# Side-chain changes at a nanobody interface with a SCAN box protein

The target is a SCAN box domain-containing protein from Lophotrochozoa, and the sequence used may be a single domain of it.

Target sequence: MAQSCPEREMQCVTHWFKSWSPFQKQDFLKDLLDKLVPNNIDSLFDSMKSLGVSDRLPSIFQCQLKLFSEWFSEWSDAERNDFLLKLRVVDSDFVNRFEEEAHKLTSLAPT

Starting nanobody sequence: QLQLVESGGGLVQPGGSLRLSCEASGFIFSYNLMYWYRQAPGKQRELVAFIGTGGNTDYADSVKGRFTISRDNAKNTVYLQMNSLRPEDTAIYYCVTGNLARSGGKPYWGKGTPVTVSS

The site is mostly helical. The starting nanobody meets the target between D77 and R88, between N96 and H103, and at P110 in a loop. Residues are numbered sequentially along each chain, not by an antibody scheme. All structures and binding effects here are computed predictions, not experimental measurements.

Each trial changes binder residues in the working design, the best nanobody up to that point.

## Trial 1

The changes are V96->F, A101->H and P107->L, all in CDR3. Binder A101 rests against target R80 and N81, P107 grazes target T111, and V96 has no stable contact.

The modelled interaction gets much weaker, and the starting design stays. The variant cannot be placed reliably, so its contacts offer no explanation.

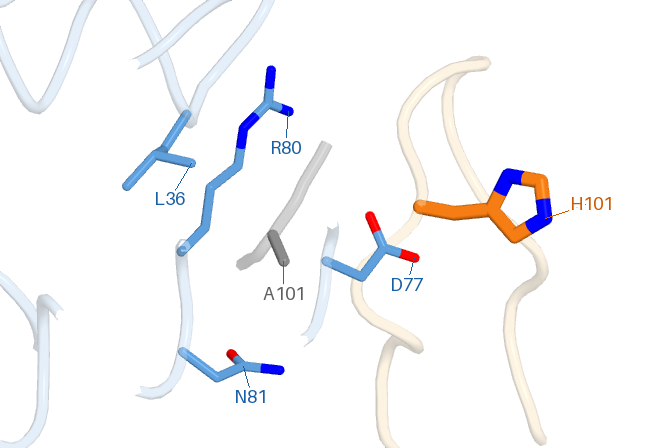
A101->H overlaid on the earlier pose near target L36, D77, R80 and N81, with the old side chain gray, the new one orange and target residues blue. Dashes in these pictures mark polar contacts in a single prediction; the text follows the consensus of the predictions, so the two can differ.

## Trial 2

This trial combines L33->F, N56->S, L100->D and R102->L. Binder L33 touches target E99, N56 meets target N96, L100 lies against target F98 and A102, and R102 brushes target D77.

The set is computed to be highly unfavorable and is dropped. No dependable binding geometry emerges. One plausible cost is placing a charged aspartate against a nonpolar patch.

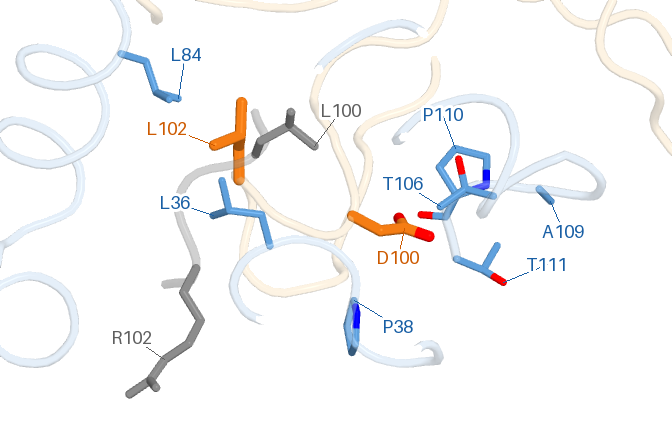
R102->L and L100->D overlaid on the earlier pose, with target residues including L36, L84, T106 and P110.

## Trial 3

Y31->R in CDR1 joins F50->I and D58->N in CDR2. Binder Y31 contacts target N81 and L85, F50 covers target E99, E100 and H103, and D58 hydrogen-bonds to that same histidine.

Together they are predicted to be very harmful and are not kept. The binder's placement becomes uncertain, possibly in part because neighbors of target H103 change together.

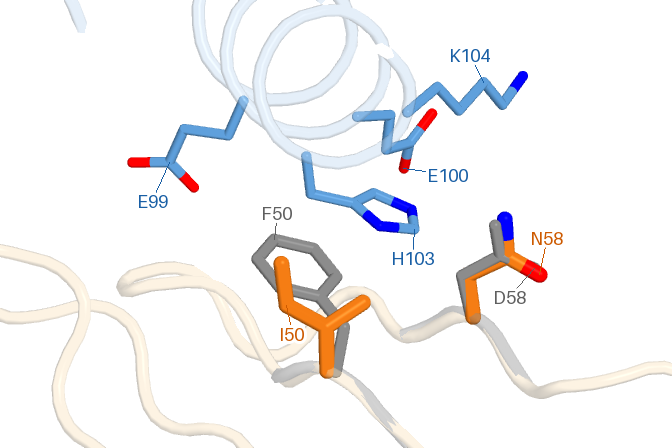
F50->I and D58->N overlaid on the earlier pose beside target E99, E100, H103 and K104.

## Trial 4

Y31->R now comes with L100->N and G104->E. Binder Y31 sits on target N81 and L85, and L100 on target F98 and A102, while G104 has no lasting partner.

The modelled interaction becomes far weaker, leaving the working design unchanged. There is no trustworthy pose, but swapping ring and aliphatic surface for more polar groups may cost hydrophobic contact.

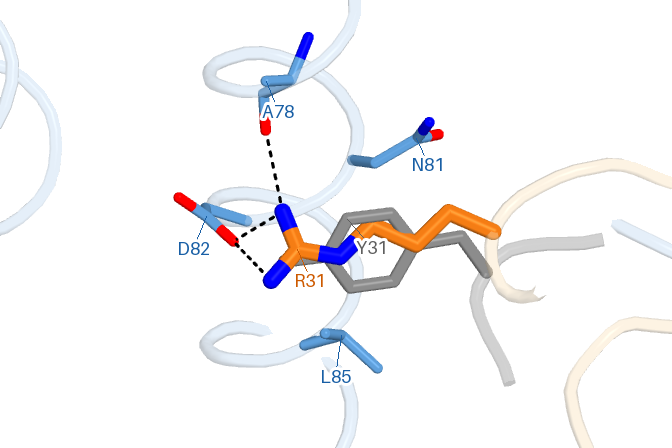
Y31->R with target A78, N81, D82 and L85.

## Trial 5

The changes are Y31->V, G54->N and S103->R. Binder Y31 touches target N81 and L85, G54 skims target R88, N96 and E99, and S103 hydrogen-bonds to target D77 through backbone and side chain.

This combination is computed to be strongly unfavorable and is discarded. The complex is too uncertain to read. Arginine complements the charge of target D77, but may be unable to reproduce serine's close hydrogen bonding.

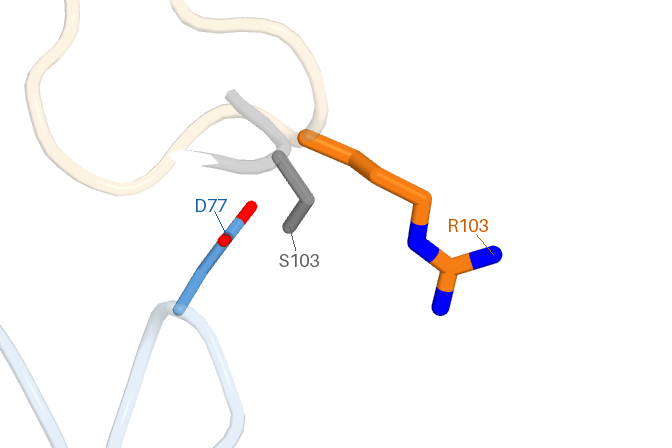
S103->R overlaid on the earlier pose next to target D77.

## Trial 6

This trial makes L33->G, N56->L, R102->S and G104->R. Binder L33 and N56 contact target E99 and N96, respectively. Binder R102 only just reaches target D77, and G104 makes no consistent contact.

The predicted effect is very harmful, so none is retained. No clear pose results. Removing the side chain at binder position 33 could leave a gap, although the other changes may also contribute.

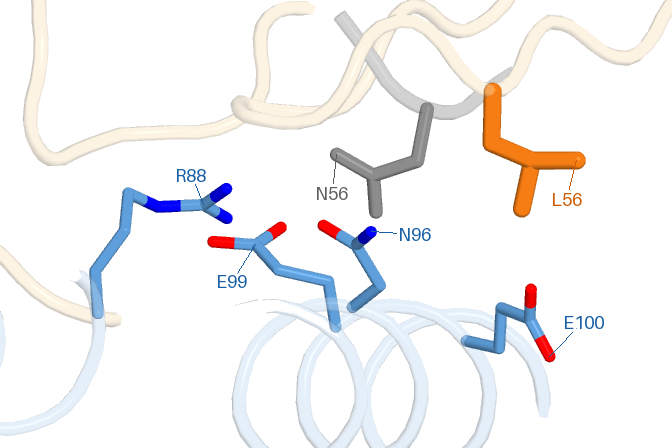
N56->L with target R88, N96, E99 and E100.

## Trial 7

Y31->F, N56->K and P107->A alter one position in each CDR. Binder Y31 meets target N81 and L85, N56 meets target N96, and P107 lightly touches target T111.

A much weaker modelled interaction follows, and the starting design remains. Without a reliable pose, the cause is unresolved.

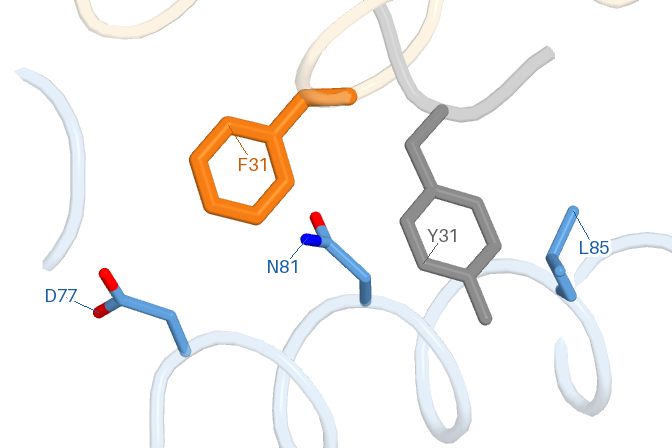
Y31->F overlaid on the earlier pose near target D77, N81 and L85.

## Trial 8

The changes are S30->R, A101->F and P107->A. Binder S30 has no stable partner, A101 rests on target R80 and N81, and P107 grazes target T111.

The modelled interaction gets stronger, and all three enter the working design. Binder F101 reaches target L32, L36, F72, R80, L84 and F98, A107 meets target L108, and R30 has no regular contact. Elsewhere, binder D58 gains a salt bridge to target K104, R45 meets target P110 and N56 meets target E100, while Y31 leaves target N81. Filling a largely hydrophobic pocket with a phenyl ring is a likely benefit, though the trial does not isolate it.

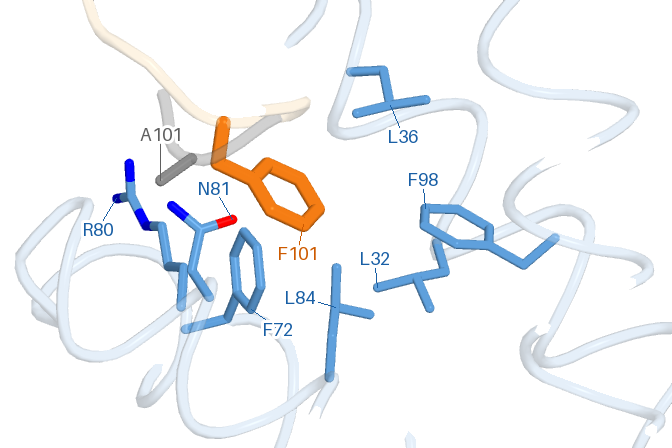
A101->F among target L32, L36, F72, R80, N81, L84 and F98.

## Trial 9

This trial combines Y35->M, G54->N, L100->I and A107->L. Binder Y35 lies against target H103 and L108, and G54 skims target R88, N96 and E99. Binder L100 contacts target F98, E99 and A102, and A107 touches target L108.

The set is predicted to be highly harmful and is dropped. The binder has no well-defined placement. Since three replacements are hydrophobic, shape may matter as well as polarity, or asparagine may crowd binder position 54.

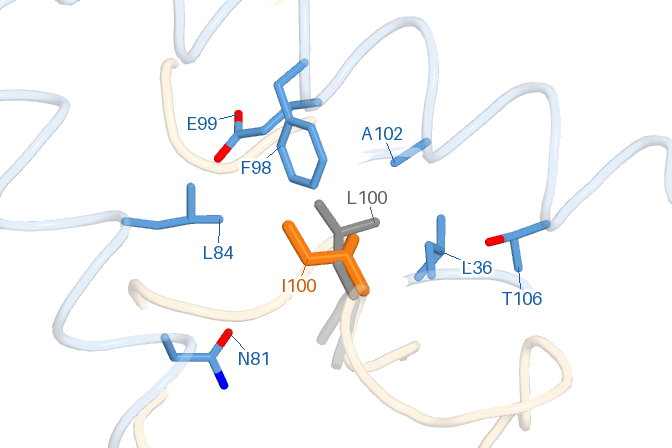
L100->I with target residues including L36, F98, E99 and A102.

## Trial 10

Y31->V, T53->S and S103->G each shrink a residue. Binder Y31 touches target L85, T53 hydrogen-bonds to target R88 and E99, and the S103 backbone bonds to target D77.

These changes are computed to be unfavorable and are not carried forward. Binder V31 still touches target L85, and S53 keeps the hydrogen bonds but loses threonine's packing against target E99. Binder N56 gains a hydrogen bond to target E100, while D58 loses its salt bridge. Binder G103 lets go of target D77, so a looser CDR3 may contribute.

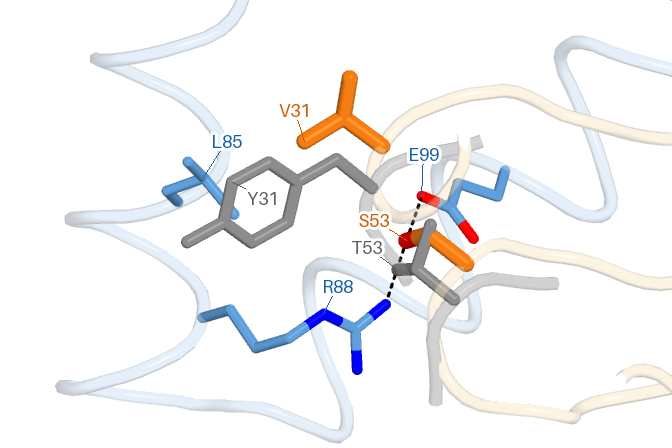
T53->S and Y31->V with target L85, R88 and E99.

## Trial 11

Y31->V and T53->S, starting from the same contacts, now accompany N56->S. Binder N56 lies against target N96 and E100 and hydrogen-bonds to target E99 and the N96 backbone.

The modelled interaction gets weaker, and the trial 8 design stays. Binder V31 and S53 behave as before, while S56 retains only target E100. The binder's F101 backbone gains a bond to target N81, and the salt bridge to target K104 disappears. Lost polar contacts could matter in this combination, but no single cause stands out.

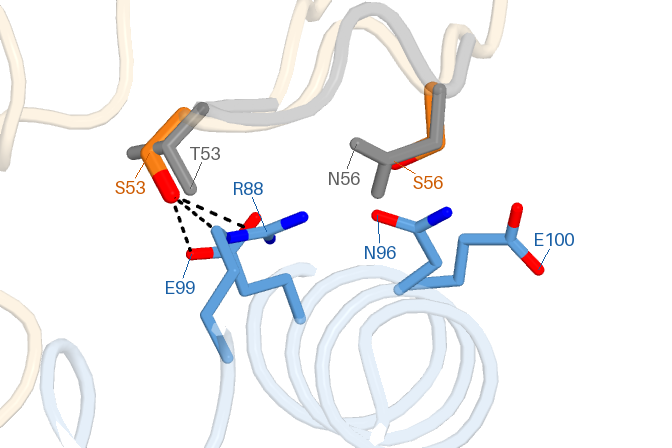
N56->S and T53->S with target R88, N96, E99 and E100.

## Trial 12

The changes are I28->D, Y31->V, G98->I and R102->S. Binder I28 and G98 lack stable contacts, Y31 touches target L85, and R102 brushes target D77.

The combination is predicted to be helpful and becomes the working design. Binder I98 reaches target L108, V31 meets target N81 and L85, and S102 hydrogen-bonds to target N81. Binder D28 finds no partner, and N56 trades packing for a hydrogen bond at target E100. The added contacts, including nonpolar cover for the target loop, may outweigh binder D58 losing its salt bridge and its packing against target H103.

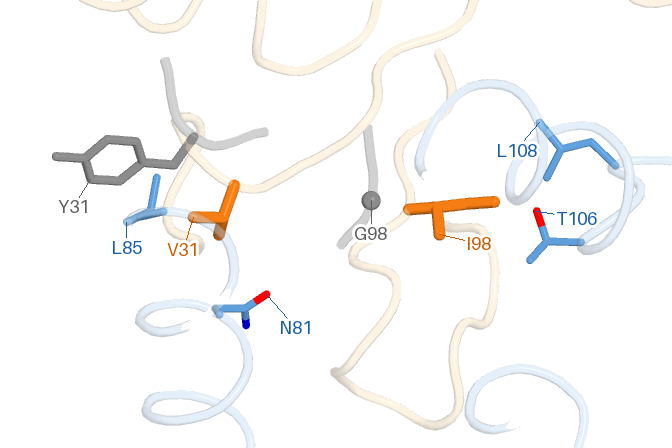
Y31->V and G98->I with target N81, L85, T106 and L108.

## Trial 13

This trial makes T53->S, N56->S and I98->Y. Binder T53 bonds to target R88 and E99, N56 touches target N96 and bonds to E100, and I98 rests on target L108.

The result is computed to be favorable, and all three changes are kept. Binder Y98 spans target T106 and L108, S53 preserves the hydrogen bonds, and S56 lies against target E100. Binder R30 now reaches target L85 and S103 bonds to target D77, while S102 loses its bond to target N81. Both serine changes belonged to an unfavorable set in trial 11, which points to tyrosine's broader coverage of the loop, although the backgrounds differ.

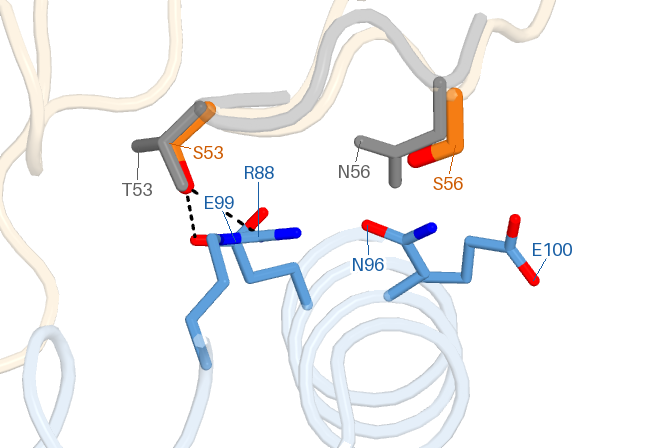
T53->S and N56->S beside target R88, N96, E99 and E100.

## Trial 14

The changes are V31->F, Y98->H and F101->L. Binder V31 touches target N81 and L85, Y98 covers target T106 and L108, and F101 sits among target L36, F72, R80, N81, L84 and F98.

The modelled interaction gets far weaker, and the variant is set aside. Binder F31 and H98 keep their predecessors' partners, but L101 no longer reaches target L36 or N81. Binder Y35 loses a hydrogen bond to target H103 and R30 leaves target L85, while L100 gains target E99. Leucine may underfill the pocket, though its effect cannot be separated from the others.

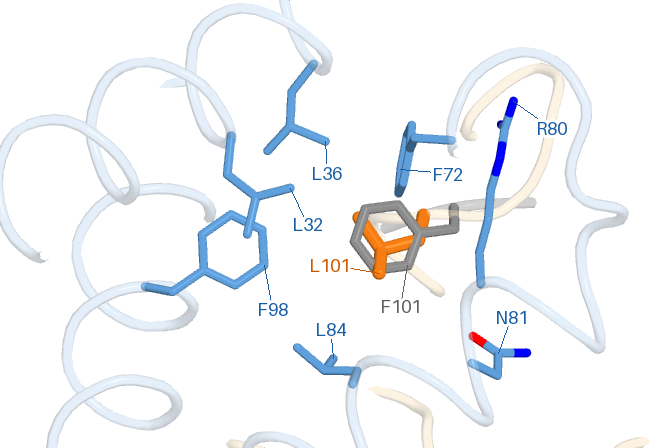
F101->L among target L32, L36, F72, R80, N81, L84 and F98.

## Trial 15

V31->F is combined with S53->T, G54->S and S103->L. Binder V31 contacts target N81 and L85, and G54 skims target R88, N96 and E99. Binder S53 hydrogen-bonds to target R88 and E99, and S103 to target D77.

This set is predicted to be very harmful and is not adopted. No reliable complex emerges. Leucine lacks the hydroxyl that bonds to target D77, which is one possible cost.

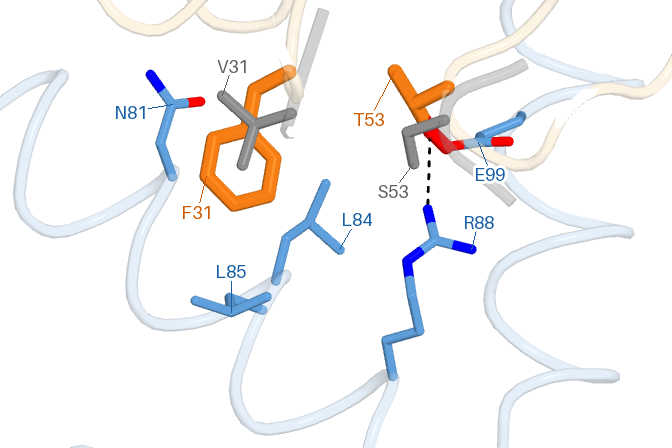
S53->T and V31->F with target N81, L84, L85, R88 and E99.

## Trial 16

The changes are V31->R, S53->T and Y98->I. Binder V31 meets target N81 and L85, S53 bonds to target R88 and E99, and Y98 lies across target T106 and L108.

The combination is computed to be strongly unfavorable, so the working design stands. Binder R31 forms a salt bridge with target D82 and still touches L85, and T53 keeps the hydrogen bonds. However, binder I98 hardly reaches target L108, and Y35 loses its bond to target H103. The new charge pair apparently cannot offset a poorer fit near the target loop.

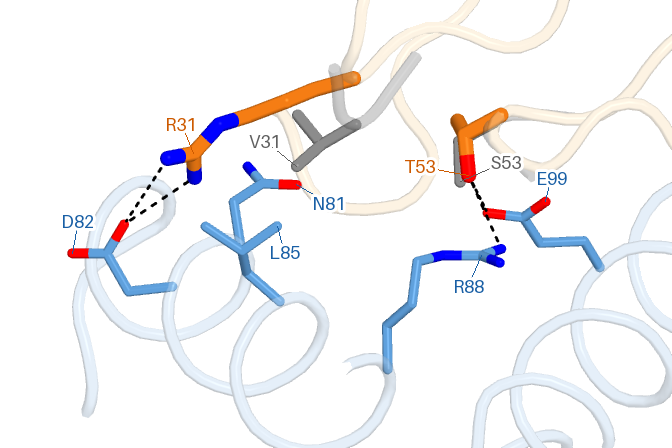
V31->R and S53->T with target N81, D82, L85, R88 and E99.

## The resulting design

The best design comes from trial 13, and its modelled interaction is far stronger than the starting one, with a confidently predicted interface. It carries I28->D, S30->R, Y31->V, T53->S, N56->S, G98->Y, A101->F, R102->S and P107->A.

Final sequence: QLQLVESGGGLVQPGGSLRLSCEASGFDFRVNLMYWYRQAPGKQRELVAFIGSGGSTDYADSVKGRFTISRDNAKNTVYLQMNSLRPEDTAIYYCVTYNLFSSGGKAYWGKGTPVTVSS

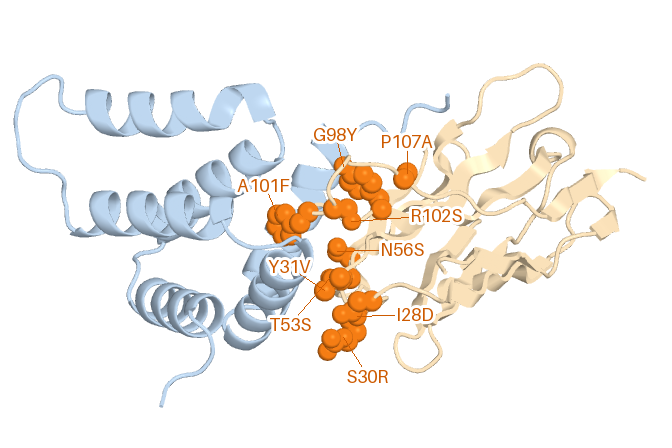
The whole final complex, with the target pale blue, the binder pale orange and side chains that differ from the start as orange spheres.

## What this target wants from a binder

Every trial changes several residues, so single-position preferences are inferences. The predictions favor a CDR3 that covers the target's nonpolar surfaces. Binder position 101 suits phenylalanine, in the pocket lined by target L36, F72, L84 and F98, with leucine beside it at position 100. Binder position 98 suits tyrosine across target T106 and L108, with binder Y35, Y37 and a small A107 also meeting that leucine.

Around this core, the predictions favor compact hydrogen-bonding residues: binder S53 for target R88 and E99 (threonine makes the same bonds), S103 for target D77, and N99 for target N81. Binder Y35 and D58 bond to target H103, with binder F50 packed alongside. Valine is accommodated at binder position 31, although it appears in both favorable and unfavorable sets.

The predictions argue against arginine or phenylalanine at binder position 31, histidine or leucine at 101, and replacing binder L33, G54, L100 or S103. Every variant containing one of those changes has a weaker modelled interaction.